Scientist: The target is a plasmid stabilization protein from Candidatus Kaiserbacteria: MDRNQKFLKRLSNKEFDAVEHILRKILVRDTSSLDIKKLSSYKDVYRVRIGSIRIIFLDTGNHTEVLEISRRSEKTYKDF

The starting nanobody, numbered sequentially rather than by an antibody scheme, is: EVQLVESGGGLVQAGGSLRLSCVASGITILIILMAWYRQPPGNERDWVATIFRRGPVSADSVKGRFTVSRDNAKNTLYLQMNSLEPEDTATYYCWDLINKIWGQGTLVTVSS

This is the structural model for those sequences.
């Protein structure tokens, strides 16, 4: 089972809805309100965040592929 | 192992209708994000429609004409295509957005 699928099975319904909301916006090219960054070390790779969830995805304009979905941890206070 | 198999393509006259099916195995479609894409001859694949828990969403080019739905008991995603135009001619693919799995594709040809 893919790591992304295992992660999604552990989400609450509210968290899963938030992931779907973000993916919907990406697919319809409505991304101006999203916390999205292009990852400069990779071609057509982007990061988006919603709450504690981070999604890394590929978007070539015609094709969207999720590369990683994970929970964002606090970096300065919590053990990382 | 996850597999996606599309079917239902064929030759249809402009203004006609066609229903495509995508049968998933190795995973339930309740927990995956599934989409329809199409690749017109000589072009790249373009997104067509996706069904989310909250309902479907589709590309502007097919809005009002194509409807995506699913039958969870059969683990099947559907694409109902109405009012077909010659520009809808393409190979249609089922895509699992999360597991990065493509189906083999099914050809739809719309004649004028």
């Amino acid at each position: 089972m893919d790591r992304n699928q295992k992660f999604l099975k552990r989400l609450s319904n509210k968290e899963f809805d938030a992931v779907e909301h973000i993916l919907r916006k990406i697919l319809v090219r409505d991304t101006s309100s999203l916390d999205i960054k292009k990852l400069s070390s990779y071609k057509d790779v982007y990061r988006v965040r919603i709450g504690s969830i981070r999604i890394i995805f590929l978007d070539t304009g015609n094709h969207t592929e999720v590369l990683e979905i994970s929970r964002r941890s606090e970096k300065t206070y919590k053990d990382f | 192992e996850v597999q996606l198999v599309e079917s239902g393509g064929g030759l249809v006259q402009a203004g006609g209708s066609l229903r495509l099916s995508c049968v998933a195995s190795g995973i339930t479609i309740l927990i995956i994000l599934m989409a329809w894409y199409r690749q017109p001859p000589g072009n790249e694949r373009d997104w067509v429609a996706t069904i989310f828990r909250r309902g479907p969403v589709s590309a502007d080019s097919v809005k009002g004409r194509f409807t995506v739905s699913r039958d969870n008991a059969k683990n099947t995603l559907y694409l109902q295509m109405n009012s077909l135009e010659p520009e809808d001619t393409a190979t249609y693919y089922c895509w699992d957005l999360i597991n990065k799995i493509w189906g083999q594709g099914t050809l739809v040809t719309v004649s004028s």

How does it sit?

Colleague: All structures and binding outcomes here are predictions from modelled complexes, not measurements. The binder's CDR2, with L33 and framework W47, covers the target's helical stretch from N13 to V28. CDR3 meets target N4, Q5 and L8 on one side and H63 to V66 on the other.

Scientist: Binder R54 forms a salt bridge with target D17, and V57 rests against target R24. Does changing R to I at position 54 and V to K at 57 improve binding?

Colleague: No, predicted binding is much worse, with no reliable placement. Isoleucine cannot pair with D17, and lysine may repel R24.

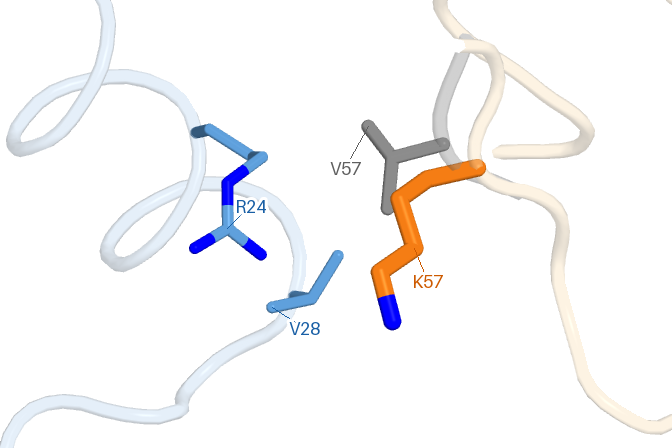
V to K at 57 near target R24 and V28, with old side chains gray, new ones orange and target residues blue. Throughout, dashed lines are the polar contacts of just the one model drawn; the text counts only contacts that most of the models share.

Scientist: Binder T50 touches target L27, F52 lies against E20, L23 and R24, and K100 against E65. Could T to W at 50, F to Y at 52 and K to I at 100 weaken the interaction?

Colleague: Yes, it likely weakens it greatly, and the binder finds no convincing position. Crowding near L27 or losing the positive charge beside E65 could be responsible.

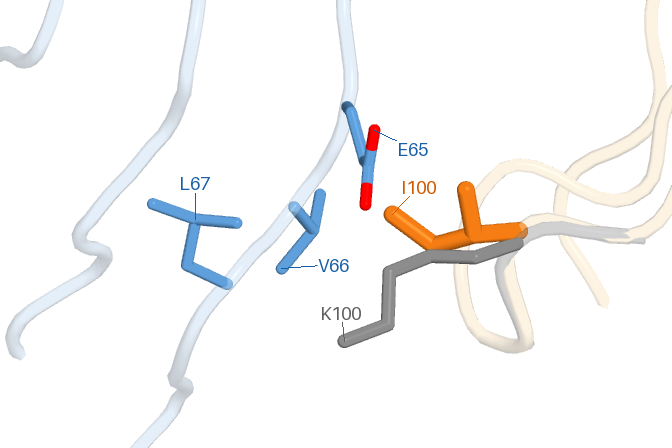
K to I at 100, overlaid on the earlier pose, with target E65, V66 and L67.

Scientist: Binder L33 contacts target F16, E20 and L23, while R53 hydrogen-bonds to N13 and touches F16 and E20. Is complex formation favoured by L to M at 33 with R to T at 53?

Colleague: Predicted formation is about unchanged, so neither mutation is kept. M33 additionally reaches target L8, while T53 gives up N13 and F16 but adds a hydrogen bond to E20. Gains and losses may cancel.

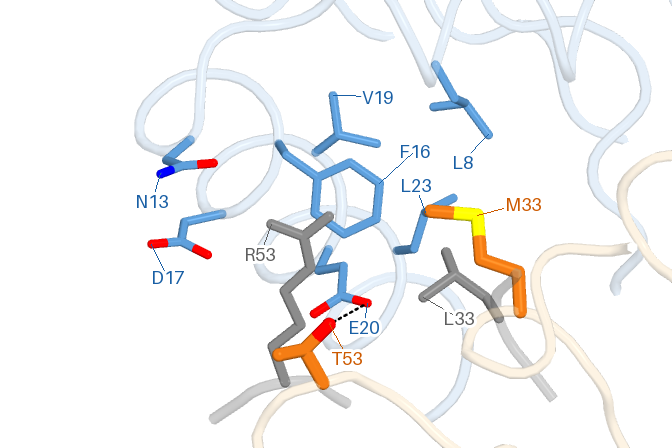
R to T at 53 and L to M at 33, with target L8, N13, F16 and E20.

Scientist: Binder I31 grazes target F16, W95 lies on H63 and E65 and hydrogen-bonds to T64's backbone, and K100 touches E65. Do I to D at 31, W to L at 95 and K to W at 100 make association less stable?

Colleague: Yes, modelled association is less stable. D31 gains a salt bridge to target K9 and W100 contacts E65 and V66, but L95 has no lasting contact, and binder W102 leaves H63. Losing that aromatic packing may outweigh the gains.

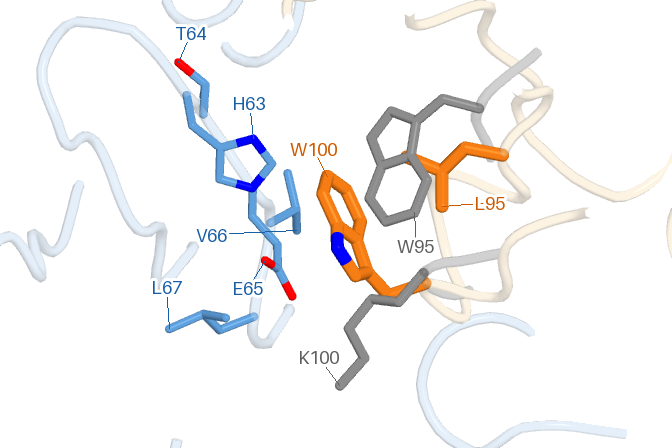
K to W at 100 and W to L at 95, with target H63 through L67.

Scientist: Binder L97 brushes target T64 and V66, N99 hydrogen-bonds to Q5, and K100 touches E65. Do L to M at 97, N to R at 99 and K to R at 100 improve binding?

Colleague: Yes, predicted binding improves, making this the running best. M97 settles against V66, R99 keeps the Q5 bond, R100 forms a salt bridge with E65, and binder Y37 gains a hydrogen bond to H63. Better packing and charge pairing plausibly contribute, though no mutation is isolated.

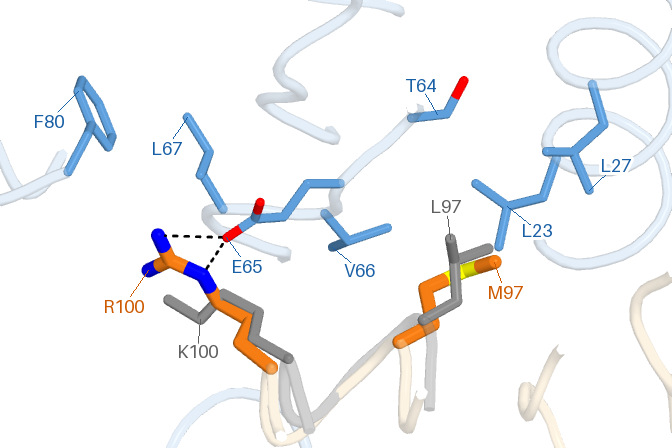
K to R at 100 and L to M at 97, with target T64 through L67.

Scientist: Binder R53 now engages target N13, F16, D17 and E20, and R100 pairs with E65. Could R to T at 53 and R to D at 100 weaken the interaction?

Colleague: Yes, a severe weakening is predicted, without a dependable pose. Threonine at 53 was tolerated in another setting, so I suspect aspartate repelling E65.

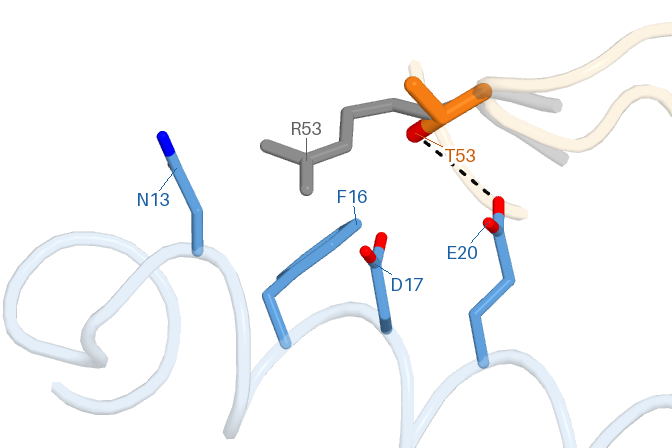
R to T at 53, with target N13, F16, D17 and E20.

Scientist: Binder T50 touches target L27, R54 pairs with D17, and G55's backbone hydrogen-bonds to R24. Is formation favoured by T to N at 50, R to G at 54 and G to D at 55?

Colleague: It is strongly disfavoured in the model, which cannot place the binder with confidence. The D17 pairing becomes impossible, and moving the glycine may reshape the loop.

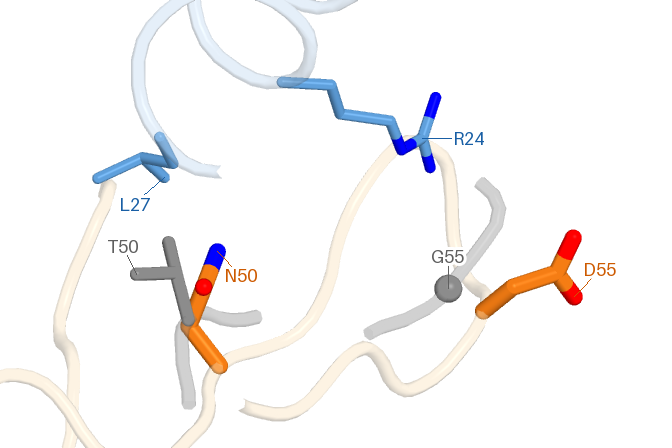
T to N at 50 and G to D at 55, overlaid on the earlier pose, with target R24 and L27.

Scientist: Binder F52 covers target E20, L23, R24 and L27, and I98 nestles against N4, Q5 and L8. Do F to Y at 52 and I to Y at 98 destabilize association?

Colleague: Yes, predicted stability drops sharply, and the placement is uncertain. Either site may lack room for tyrosine.

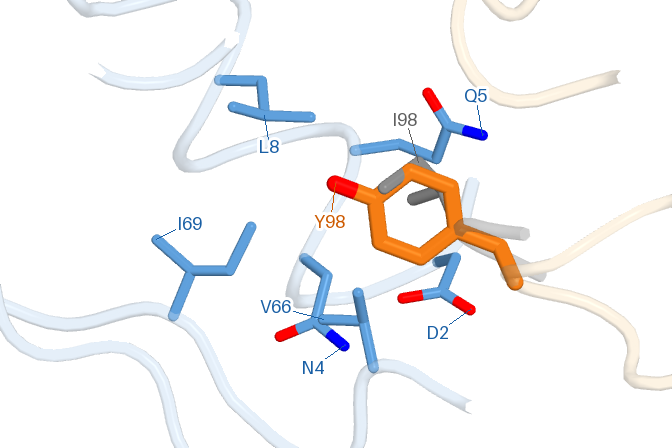
I to Y at 98, with target N4, Q5 and L8.

Scientist: Binder R54 pairs with target D17, G55's backbone bonds to R24, and R100 pairs with E65. Do R to K at 54, G to N at 55 and R to T at 100 improve binding?

Colleague: No, computed binding is far worse. K54 and N55 preserve those bonds, while T100 touches E65 without a salt bridge. That loss is the visible suspect, but may not explain so large a drop.

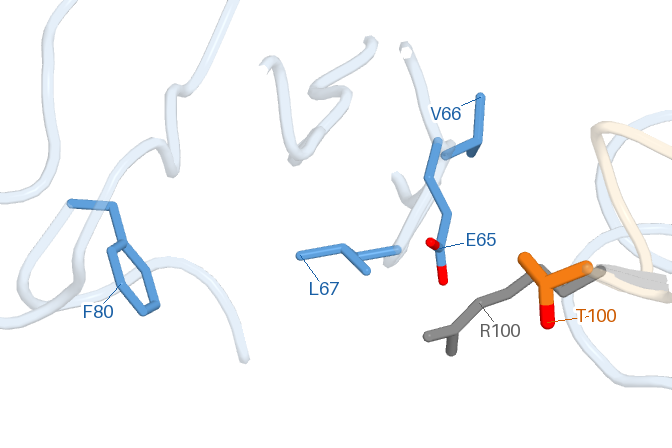
R to T at 100, with target E65, V66, L67 and F80.

Scientist: With binder F52 against the target helix and R100 paired with E65, could F to L at 52 and R to Y at 100 weaken the interaction?

Colleague: Yes, probably by a lot, and no trustworthy pose emerges. Leucine may cover the helix less fully, and tyrosine lacks the charge.

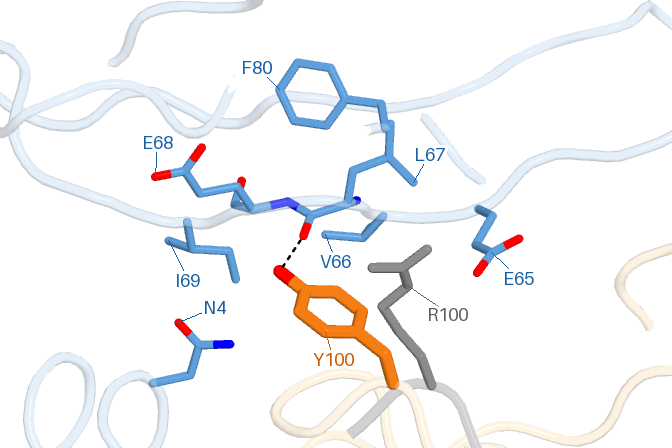
R to Y at 100, with target E65 through I69.

Scientist: Binder R53 and R54 both pair with target D17, and I98 contacts N4, Q5 and L8. Is formation favoured by R to Q at 53, R to P at 54 and I to T at 98?

Colleague: Predicted formation is heavily disfavoured, with the arrangement unresolved. D17 loses both partners, proline may distort the loop, and threonine offers L8 less nonpolar surface.

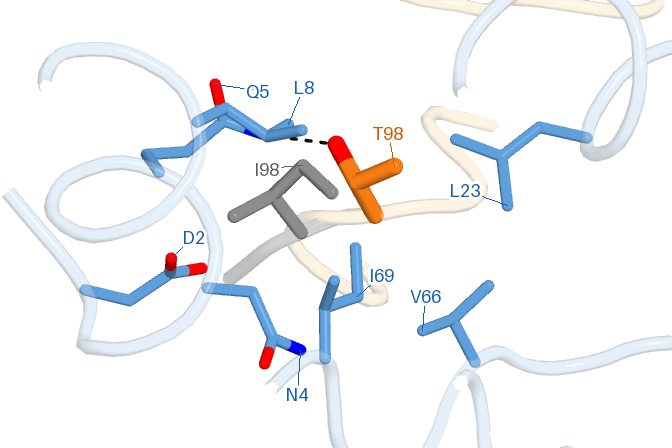
I to T at 98, with target N4, Q5 and L8.

Scientist: Binder R99 hydrogen-bonds to target Q5, and R100 pairs with E65. Do R to Y at 99 and R to A at 100 make association less stable?

Colleague: Yes, much less stable in the prediction. Y99 keeps the Q5 bond and adds contact with target D2, but A100 merely touches E65, and binder Y37 loses its H63 bond. Again the missing charge may matter.

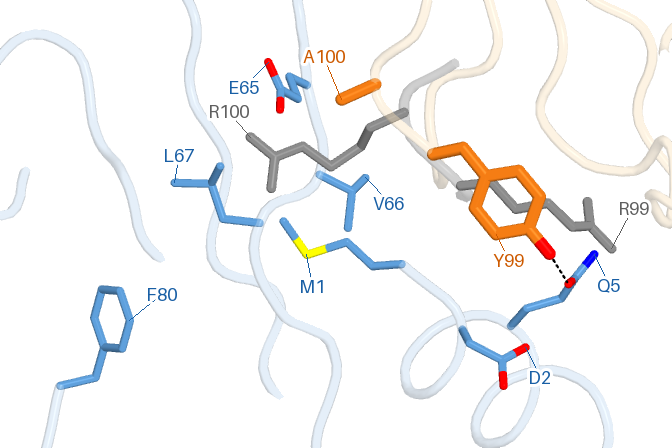
R to A at 100 and R to Y at 99, with target D2, Q5 and E65.

Scientist: Binder R53 reaches target N13, F16, D17 and E20, and R100 reaches E65. Do R to L at 53 and R to S at 100 improve binding?

Colleague: No, expected binding falls steeply, and no pose is credible. Removing positive charge opposite two acidic sites is a plausible cause.

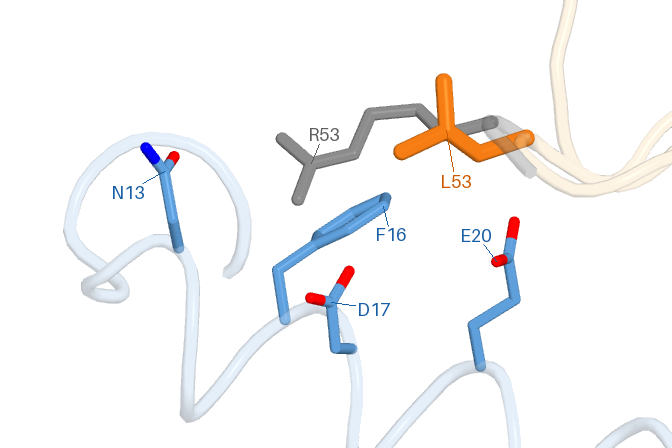
R to L at 53, with target N13, F16, D17 and E20.

Scientist: Binder F52 sits by target L23 and L27, and I98 by L8. Could F to Y at 52 and I to S at 98 weaken the interaction?

Colleague: Yes, the model suggests a large loss and gives no firm placement. Both mutations bring hydroxyls to partly nonpolar sites, which may be costly.

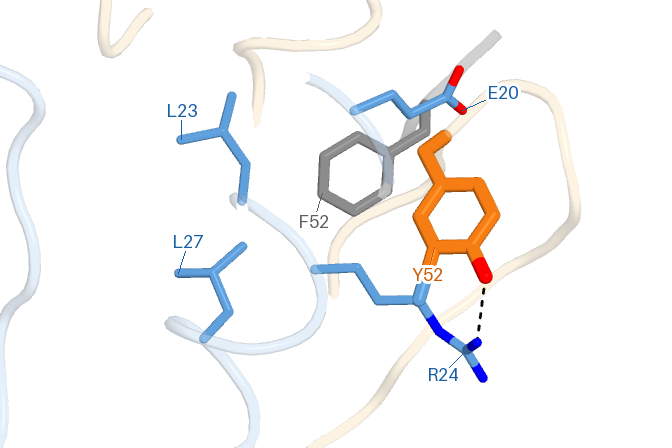
F to Y at 52, with target E20, L23, R24 and L27.

Scientist: Starting from those same contacts, is formation favoured by F to R at 52 and I to W at 98?

Colleague: It is predicted to be strongly disfavoured, with the binder's position unclear. Arginine could repel target R24, and tryptophan could crowd N4 and Q5.

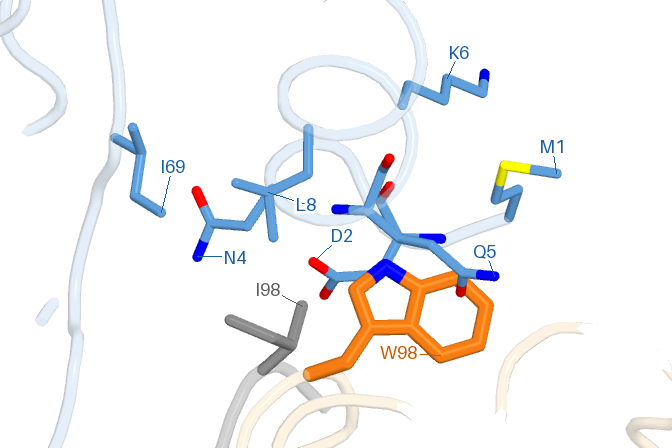
I to W at 98, overlaid on the earlier pose, with target N4, Q5 and L8.

Scientist: Binder F52 lies on the target helix, R54 pairs with D17, and R100 with E65. Do F to W at 52, R to Y at 54 and R to H at 100 destabilize association?

Colleague: Yes, modelled association is far less stable, and no reliable complex forms. These mostly uncharged rings probably cannot replace the salt bridges, and tryptophan may fit poorly.

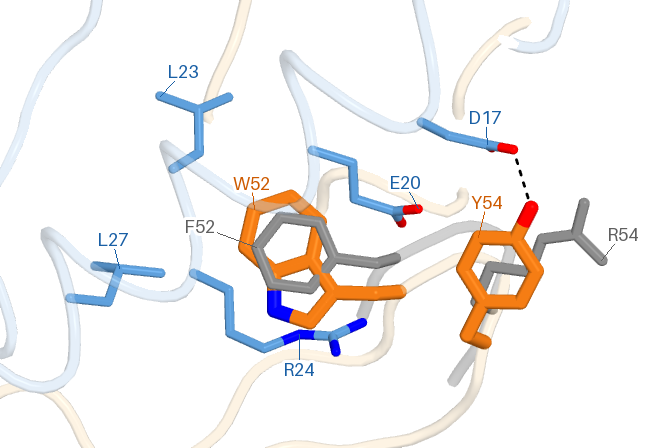
F to W at 52 and R to Y at 54, with target D17, E20, L23, R24 and L27.

Scientist: Binder I29 and P56 make no lasting target contact. Do I to L at 29 and P to A at 56 improve binding?

Colleague: Yes, predicted binding improves, and both are kept. L29 still makes no steady contact, but the backbones of A56 and R54 now hydrogen-bond to target R24, while F52 loses L27. Removing proline may let the loop adjust, although L29 could contribute indirectly.

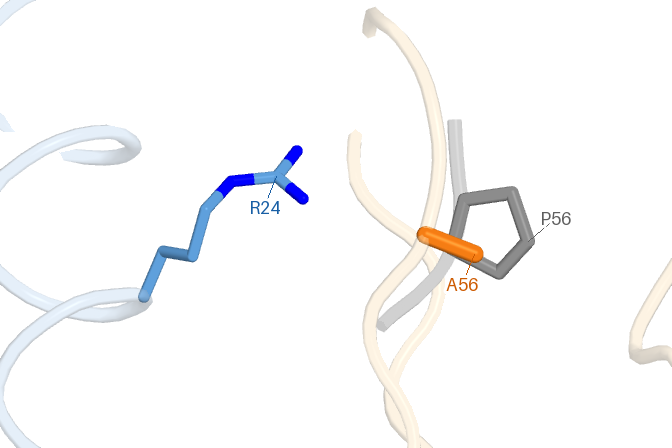
P to A at 56, with target R24.

Scientist: Which design is best overall?

Colleague: That one, carrying L29, A56, M97, R99 and R100. It is predicted to bind far better than the start, with moderate confidence in its interface: EVQLVESGGGLVQAGGSLRLSCVASGITLLIILMAWYRQPPGNERDWVATIFRRGAVSADSVKGRFTVSRDNAKNTLYLQMNSLEPEDTATYYCWDMIRRIWGQGTLVTVSS

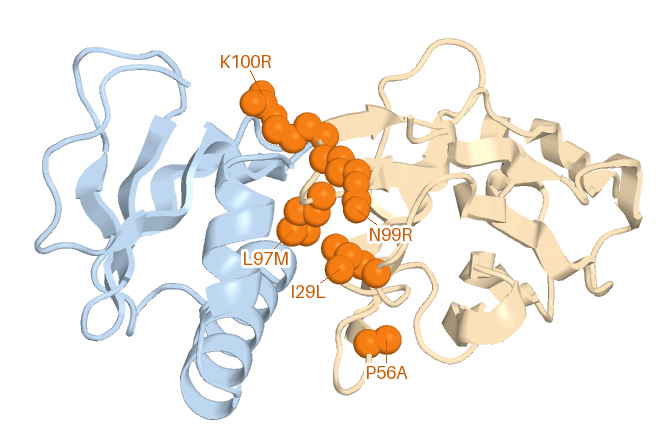
The final complex, target pale blue and binder pale orange, with side chains that differ from the start as orange spheres.

Scientist: What does this target want from a binder?

Colleague: The predictions favor positive charge opposite its acids: binder R100 at target E65, and R54 and the apparently more replaceable R53 at D17. They favor phenylalanine at 52 against target E20, L23 and R24, isoleucine at 98 against N4, Q5 and L8, and methionine at 97 on V66. Binder Y37, W95 and W102 supply aromatic contacts around target H63, and a CDR2 without proline at 56 offers backbone bonds to R24.

They argue against neutral or acidic residues at 54 or 100, shrinking W95, and changing size or polarity at 52 or 98. Since every variant combines mutations, each single-position preference remains an inference.